Mutations in a helical minibinder against arsenate reductase

Target, bacterial arsenate reductase (glutaredoxin): MSEIRIYHNPRCSKSRQALSLLEERGVEPQIIRYLDDPPSAATIEELLDKLDIEPHDLLRSKEAAYKEAGLSPDSSRAAIVNAIASFPILLERPVVVRGERAVIGRPPERVLDLLGTQP

Starting binder, 63 residues: SEIEEEFERYMRMFLRMVMALAERMRRRGKSEERIEARVRRNFENFMNFMREQLAERLRRLAQ

Modelled complex:
Amino acid sequence: MSEIRIYHNPRCSKSRQALSLLEERGVEPQIIRYLDDPPSAATIEELLDKLDIEPHDLLRSKEAAYKEAGLSPDSSRAAIVNAIASFPILLERPVVVRGERAVIGRPPERVLDLLGTQP
Amino acid sequence: SEIEEEFERYMRMFLRMVMALAERMRRRGKSEERIEARVRRNFENFMNFMREQLAERLRRLAQ
Repeated sequence: MSEIRIYHNPRCSKSRQALSLLEERGVEPQIIRYLDDPPSAATIEELLDKLDIEPHDLLRSKEAAYKEAGLSPDSSRAAIVNAIASFPILLERPVVVRGERAVIGRPPERVLDLLGTQP
Repeated sequence: SEIEEEFERYMRMFLRMVMALAERMRRRGKSEERIEARVRRNFENFMNFMREQLAERLRRLAQ
């Protein structure tokens, strides 16, 4: 099963654009509205592993909740993971996952990188 | 104190999030059992967040 998931916020233009690009390519991703169905800490750890990014880059650092949660560029991975699990508004979006790979769709066209040939 | 104000803020943020989530779930017809399970899971995540923040503050005080 080609299992593509998108952690989606329908009020975010980049998230909508990324979803449209996938659909235009015939992909029907599993849509996870993470604000309505918050991901667990374990899921967020999975996202970090698959994205292969610095944990801080998964945060919406301009969001009011970022400062309110006491986050900073020096925050540990555990602090970041638990903050996003507790305050899902902090999750950078969209995150698109295919198998063991993930991208952040900013710009939205990056989601197309997941549609390449698998070995 | 500054630490107390910080942790009160975290609690208020969490309560707002959880109450809004529960209300949305209820509007969608989710059972009270399902809502309670979701809130419990989120509370566990929040406790871990609080633990991490406390540990960081204690390390700074030890300097």

The site on the target combined a loop from L35 to S40, carrying the acidic D36 and D37, with an alanine-rich helical surface that included A65, E68, A69, A78, A79, N82, A83, A85 and S86, next to the loop residue F87. The binder lay across it with two helices. All structures and effects on binding described here were computed, and none has been tested by experiment. Each design was made from, and compared with, the best one so far, called the template.

Design 1. With R28D and E52N, the binder outperformed the starting sequence in silico. R28 in helix 1 had formed a salt bridge with target D36, whereas the aspartate found no lasting partner. In helix 2, E52 had rested against target A78 and A79, and the asparagine only grazed these and N82. Lost contacts did not explain the gain, though removing a charge from beside the alanines may have helped. Both mutations were carried forward.

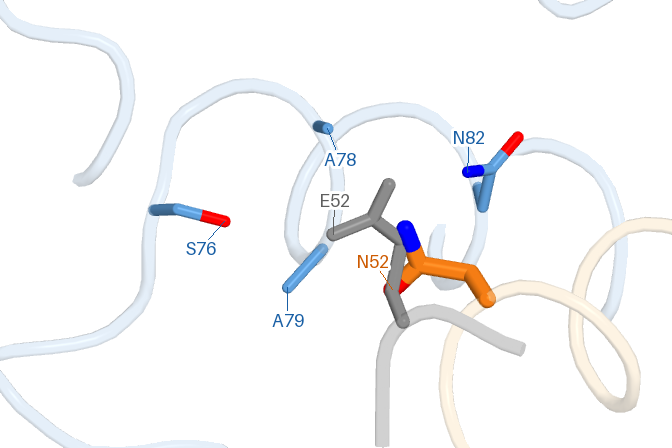
E52N near target S76, A78, A79 and N82, with the old side chain in gray, the new one in orange and target residues in blue. The close-ups each come from a single predicted structure, whose polar contacts are dashed; the description keeps to bonds found in a majority of the models.

Design 2. M25L and R41K gave a better predicted binder, which became the template. In helix 1, leucine settled against target D36, where M25 had made no stable contact. In helix 2, lysine kept the arginine's salt bridge to target D37 and added a hydrogen bond to the backbone of target P38, a residue that binder N42 now also touched. The pair seemed to fit the acidic loop more closely, but neither mutation could be credited alone.

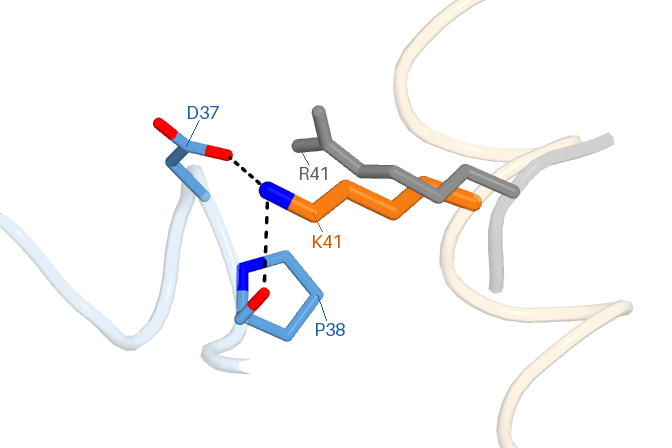
R41K beside target D37 and P38.

Design 3. N45I with F49L scored far below the template. In helix 2, N45 had hydrogen-bonded to the backbone of target A85, and F49 had lain against target A69, N82, A83, S86 and F87. The variant could not be placed reliably on the target. Isoleucine has no side-chain hydrogen-bonding group and leucine offers less surface than a phenyl ring, so either loss could have been responsible.

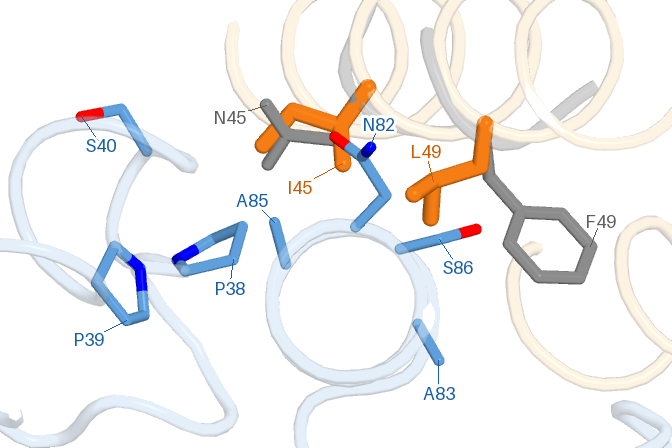
F49L and N45I, laid onto the earlier design's pose, near target P38, P39, N82, A83, A85 and S86.

Design 4. The K41W and N52L variant was expected to be a much weaker binder. Tryptophan leaned on target P38 and S40, giving up the lysine's salt bridge to target D37 and its backbone hydrogen bond. L52 met target A78 and N82 more fully than the asparagine had. Added nonpolar contact apparently could not replace polar bonds to the loop, although the two mutations were not separated.

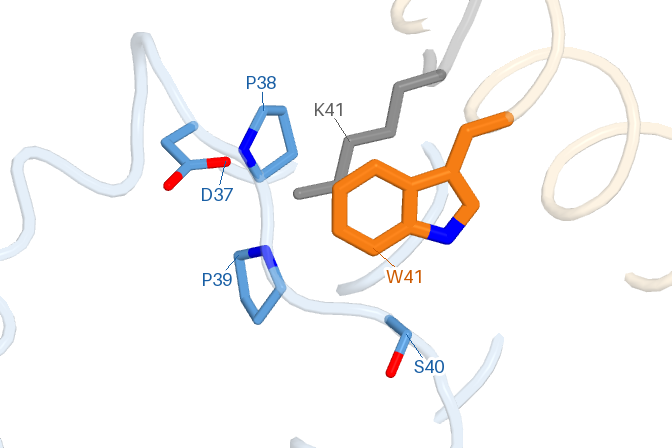
K41W alongside target D37, P38, P39 and S40.

Design 5. Y10P and L21I, both in helix 1, underperformed by a wide margin in silico. Y10 had covered target A69, while proline only brushed target E68 and F87. Isoleucine lost the leucine's contact with target D36. Binder R9 and R16 also let go of target E68, and new contacts from binder F14 to target F87 and binder N45 to target S86 did not compensate. Proline, which lacks a backbone NH, may have distorted the helix.

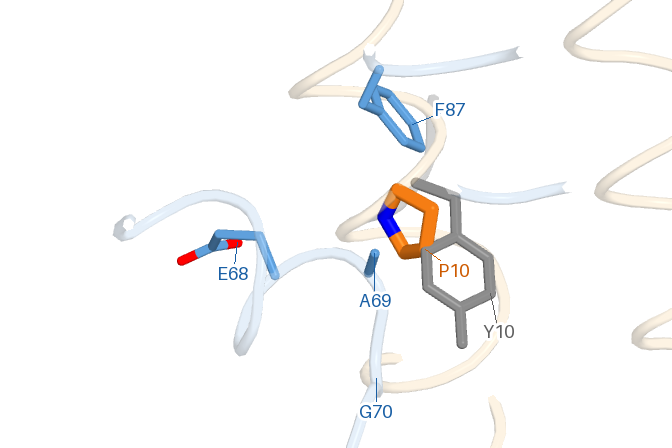
Y10P near target E68, A69, G70 and F87.

Design 6. Combining F49M and Q53E in helix 2 produced a far poorer predicted binder, with no dependable model of the complex. Q53 had only skimmed target A69 and A79, whereas F49 had spanned the patch around target A83 and F87. Losing the ring seemed the likelier cause, though a new charge near the alanines could have added to the cost.

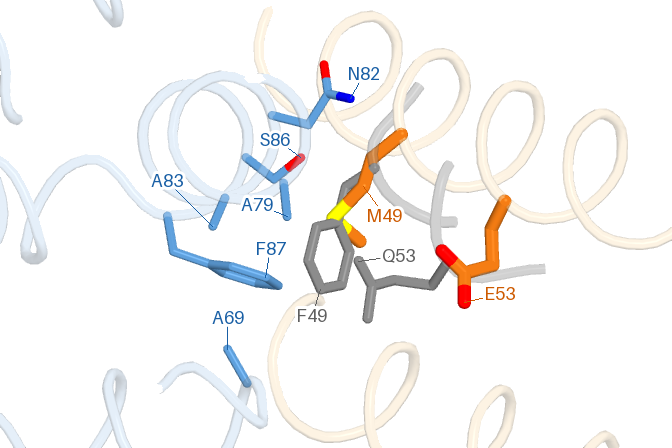
F49M and Q53E facing target A69, A79, N82, A83, S86 and F87.

Design 7. R38K alone scored below the template. The arginine in helix 2 had hydrogen-bonded to the backbone of target D36 and lain against D37, while lysine made just a salt bridge with D37. Since the charge was unchanged, the position probably benefited from the reach and hydrogen-bonding geometry of arginine's flat guanidinium group.

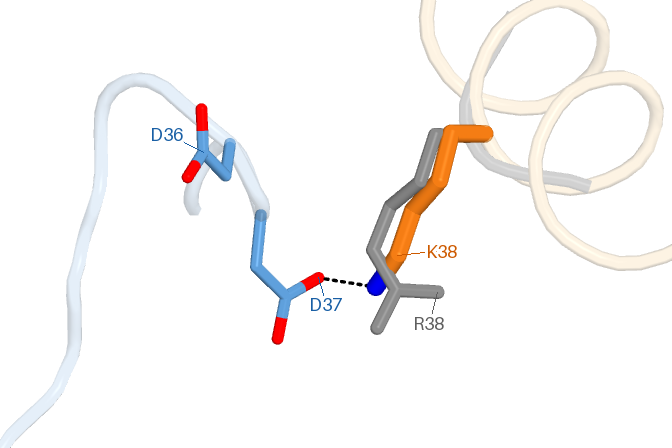
R38K next to target D36 and D37.

Design 8. With L25R and N45R, the binder greatly underperformed the template in silico. R25 traded the leucine's packing against target D36 for a hydrogen bond to its backbone. R45 lost the asparagine's bond to target A85 and reached the backbone of target P38 and P39. Meanwhile, binder R38 lost its bond to target D36, binder K41 its salt bridge, and binder N42 its contact with target P38. The long, positive side chains may have displaced neighbors that already suited the loop.

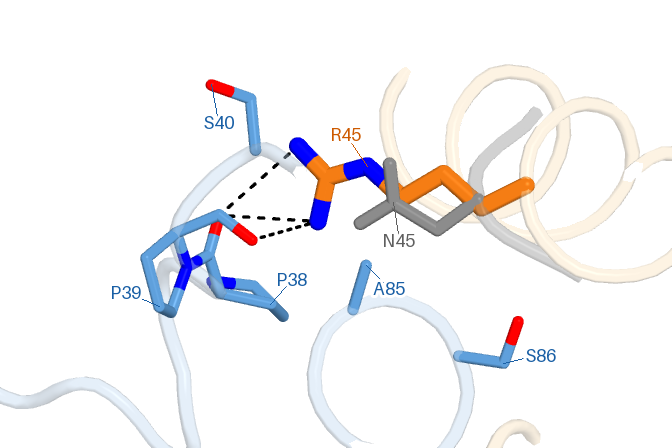
N45R among target P38, P39, S40, A85 and S86.

Design 9. The single mutation L25D was expected to weaken binding greatly. Aspartate did not keep the leucine's contact with target D36. Binder R38 shifted its packing from target D37 to D36, and binder N42 came away from target P38. A short, negative side chain was probably a poor match for an acidic loop, and the disturbance extended to the other helix.

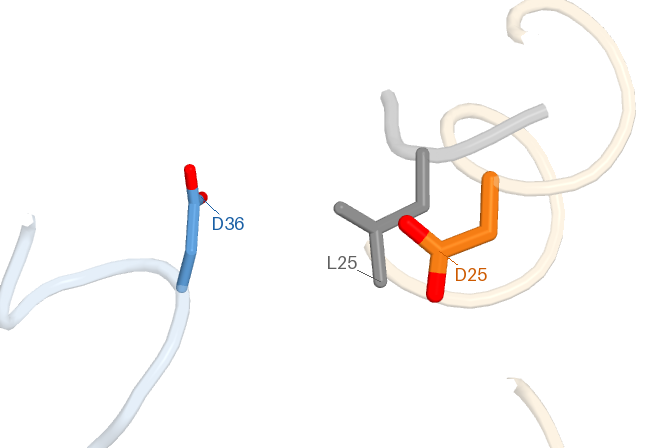
L25D opposite target D36.

Design 10. N48G in helix 2 scored above the template and was kept. Both asparagine and glycine made only glancing contact with target N82, but binder N45 gained a hydrogen bond to the backbone of target P39. Glycine usually costs helix stability, yet here removing the side chain may have let N45, one turn away, sit more favorably.

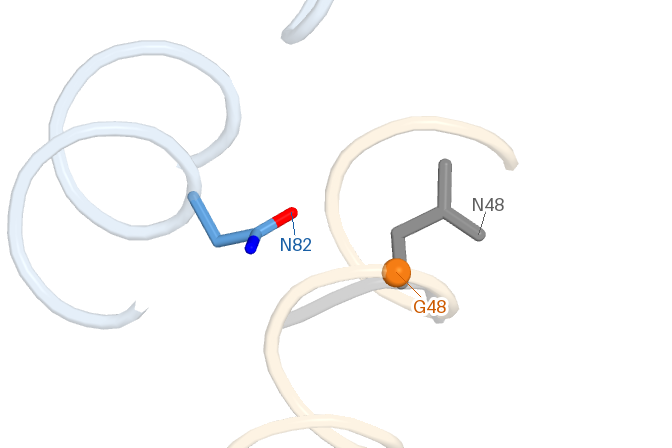
N48G near target N82.

Design 11. K41Y together with F49L made a much poorer predicted binder. No trustworthy arrangement on the target emerged, so only the old contacts offered clues. Tyrosine could not supply the charge that K41 had paired with target D37, and leucine removed the ring from the patch around target F87. F49L had also been part of design 3, which cast suspicion on it without isolating it.

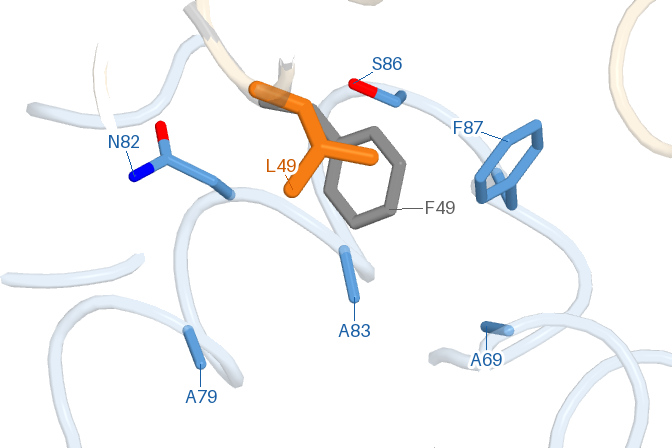
F49L facing target A69, A79, N82, A83, S86 and F87.

Design 12. M13S and M17V in helix 1 underperformed the template in silico. M13 had stretched across target A65, E68, A69 and F87. Serine hydrogen-bonded to E68 and still met F87 but left the alanines, while V17 pressed on target F87 more than the methionine had. Binder R9 lost its packing against target E68, and binder R38 its bond to target D36. Reduced nonpolar coverage at position 13 was a plausible cause.

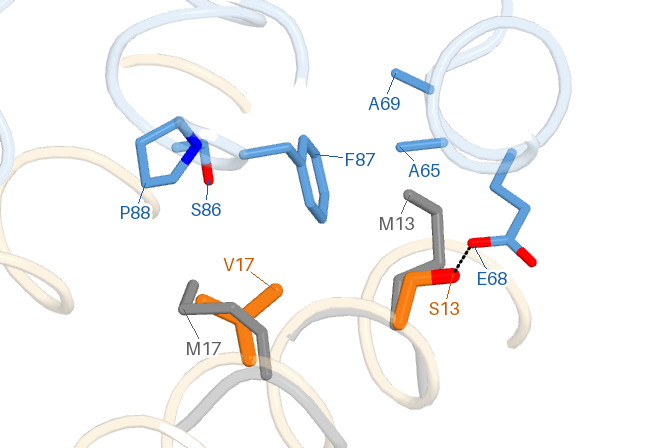
M13S and M17V with target A65, E68, A69, S86, F87 and P88.

Design 13. The pair R24N and L25Y scored far below the template. R24 in helix 1 had held the target loop through a hydrogen bond to the L35 backbone and a salt bridge with D36, and the shorter, neutral asparagine kept neither. Tyrosine replaced the leucine's packing against target D36 with a hydrogen bond to its backbone. Either change could have loosened this end of the interface.

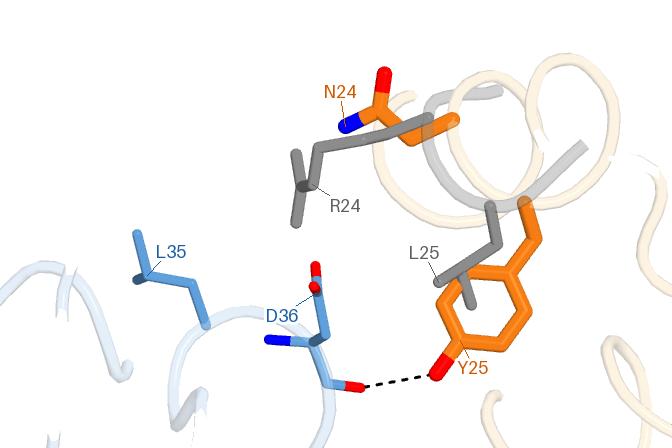
R24N and L25Y beside target L35 and D36.

Design 14. R38K plus F46H was expected to yield a far weaker binder, and its position on the target was left uncertain. R38 had engaged target D36 and D37, and F46 in helix 2 had rested on target F87. R38K alone had cost less on an earlier template, which suggested that putting the smaller, more polar histidine at this aromatic contact added to the damage.

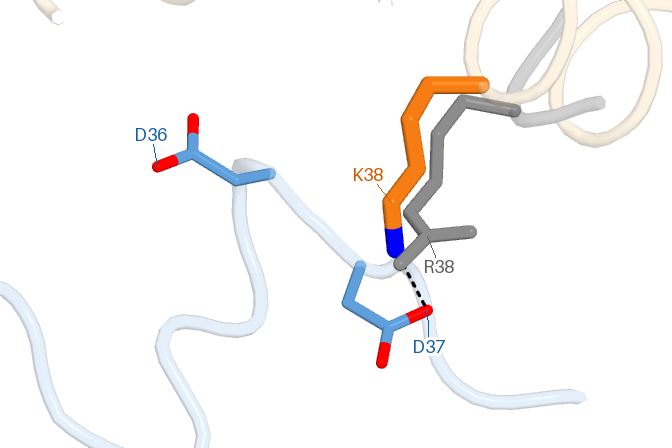
R38K shown with target D36 and D37.

Design 15. M13Y and L25H underperformed heavily in silico. Tyrosine retained the methionine's contacts with target A65, E68 and F87 but lost A69. Histidine stayed against target D36 and added a hydrogen bond to its backbone. However, binder R16 lost its salt bridge to target E68, and binder R24 its bond to target L35. The rigid rings may have fitted locally at their neighbors' expense.

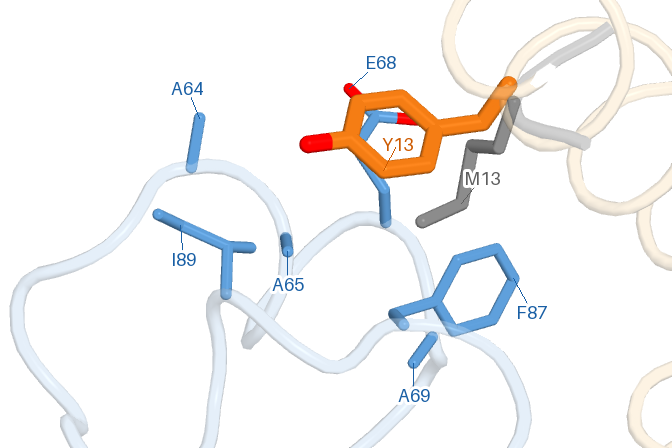
M13Y among target A64, A65, E68, A69, F87 and I89.

Design 16. Introducing R9Y and M13V gave a much poorer predicted binder that had no well-defined placement. R9 in helix 1 had lain along target E68 and hydrogen-bonded to its backbone, while M13 had covered the adjoining nonpolar surface. Tyrosine may have been unable to copy the first role, and the short, branched valine the second.

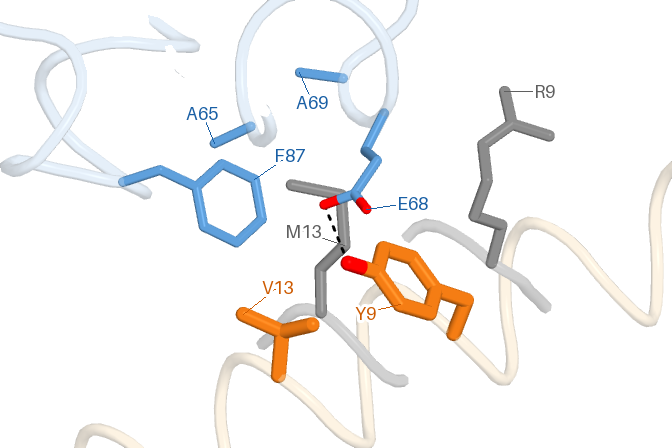
M13V and R9Y near target A65, E68, A69 and F87.

Design 17. F49M by itself scored far below the template, and the complex could not be modeled with confidence. This isolated one mutation from design 6 and showed that it was enough for a large predicted loss. Methionine is also hydrophobic, so the patch formed by target A69, N82, A83, S86 and F87 appeared to need the broad, rigid shape of the ring.

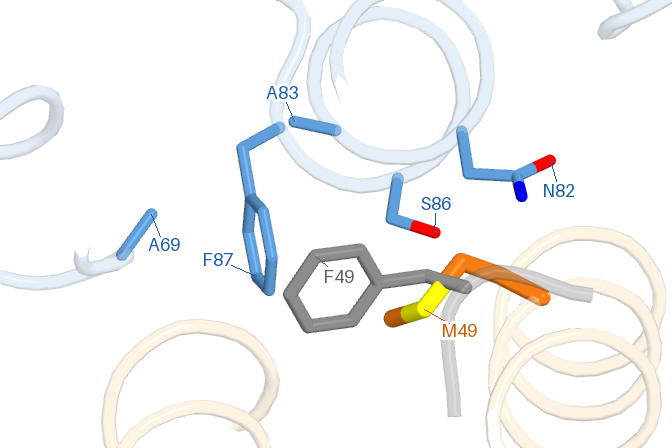
F49M opposite target A69, N82, A83, S86 and F87.

Design 18. N42L in helix 2 scored about level with the template and was not adopted. Leucine kept the asparagine's contact with target P38 and also reached target P88, while binder M17 moved against target S86. The position seemed to tolerate either side chain, and the extra contacts brought no clear predicted benefit.

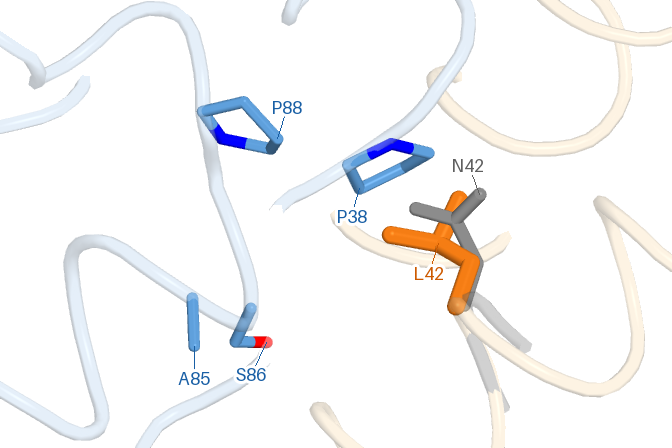
N42L among target P38, A85, S86 and P88.

Design 19. With M17T and L54A, the design was expected to be a stronger binder, and both mutations were kept. Threonine, like methionine, only grazed target S86 and F87, and now also P88. Position 54 in helix 2 had no lasting target contact before or after. Elsewhere, binder R24 gained packing against target L35, and binder N45 and F46 engaged target S86 through a backbone hydrogen bond and packing, respectively. The smaller side chains may have let the helices settle differently, though their own contacts did not explain the gain.

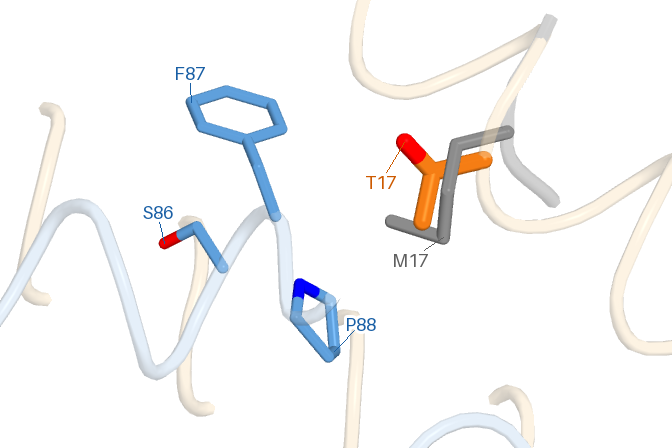
M17T near target S86, F87 and P88.

Design 19 was the best overall. It carried M17T, M25L, R28D, R41K, N48G, E52N and L54A, far outperformed the starting binder in silico, and had a confidently predicted interface.

Final sequence: SEIEEEFERYMRMFLRTVMALAERLRRDGKSEERIEARVRKNFENFMGFMRNQAAERLRRLAQ

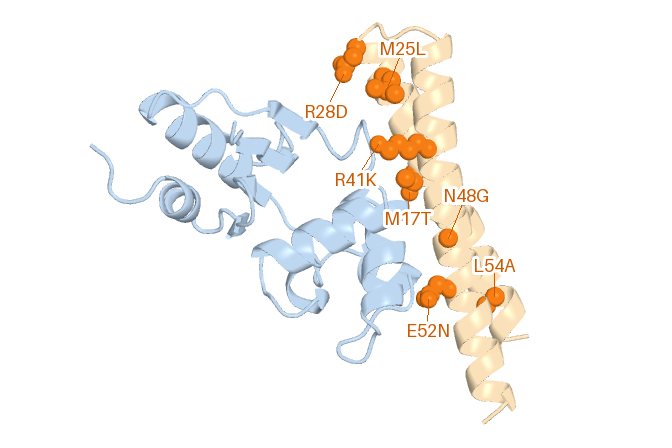
The final complex, with the target in pale blue, the binder in pale orange and the side chains that differ from the start as orange spheres.

On the target's helical surface, the predictions favored well-fitted nonpolar side chains. The clearest case was binder F49, whose ring lay against target N82, A83, S86 and F87. Designs with paired mutations also pointed, less directly, to phenylalanine at binder position 46, a long, flexible methionine at 13, and binder R9 and Y10 along target E68 and A69. Between this surface and the acidic loop, they favored asparagine at binder position 45, bonded to the target's backbone.

At the loop, the predictions favored binder R24, R38 and K41 paired with target D36 and D37, with leucine at binder position 25. Positive charge alone was not enough, since lysine scored below arginine at 38 and the design with arginines at 25 and 45 scored far below its template. Smaller residues at the lightly engaged or noncontacting binder positions 17, 48, 52 and 54 accompanied predicted gains. The models argued against losing the ring at 49 or placing aspartate at 25 and, more tentatively, against aromatic residues at 25 or 41, short side chains at 13 and proline at 10.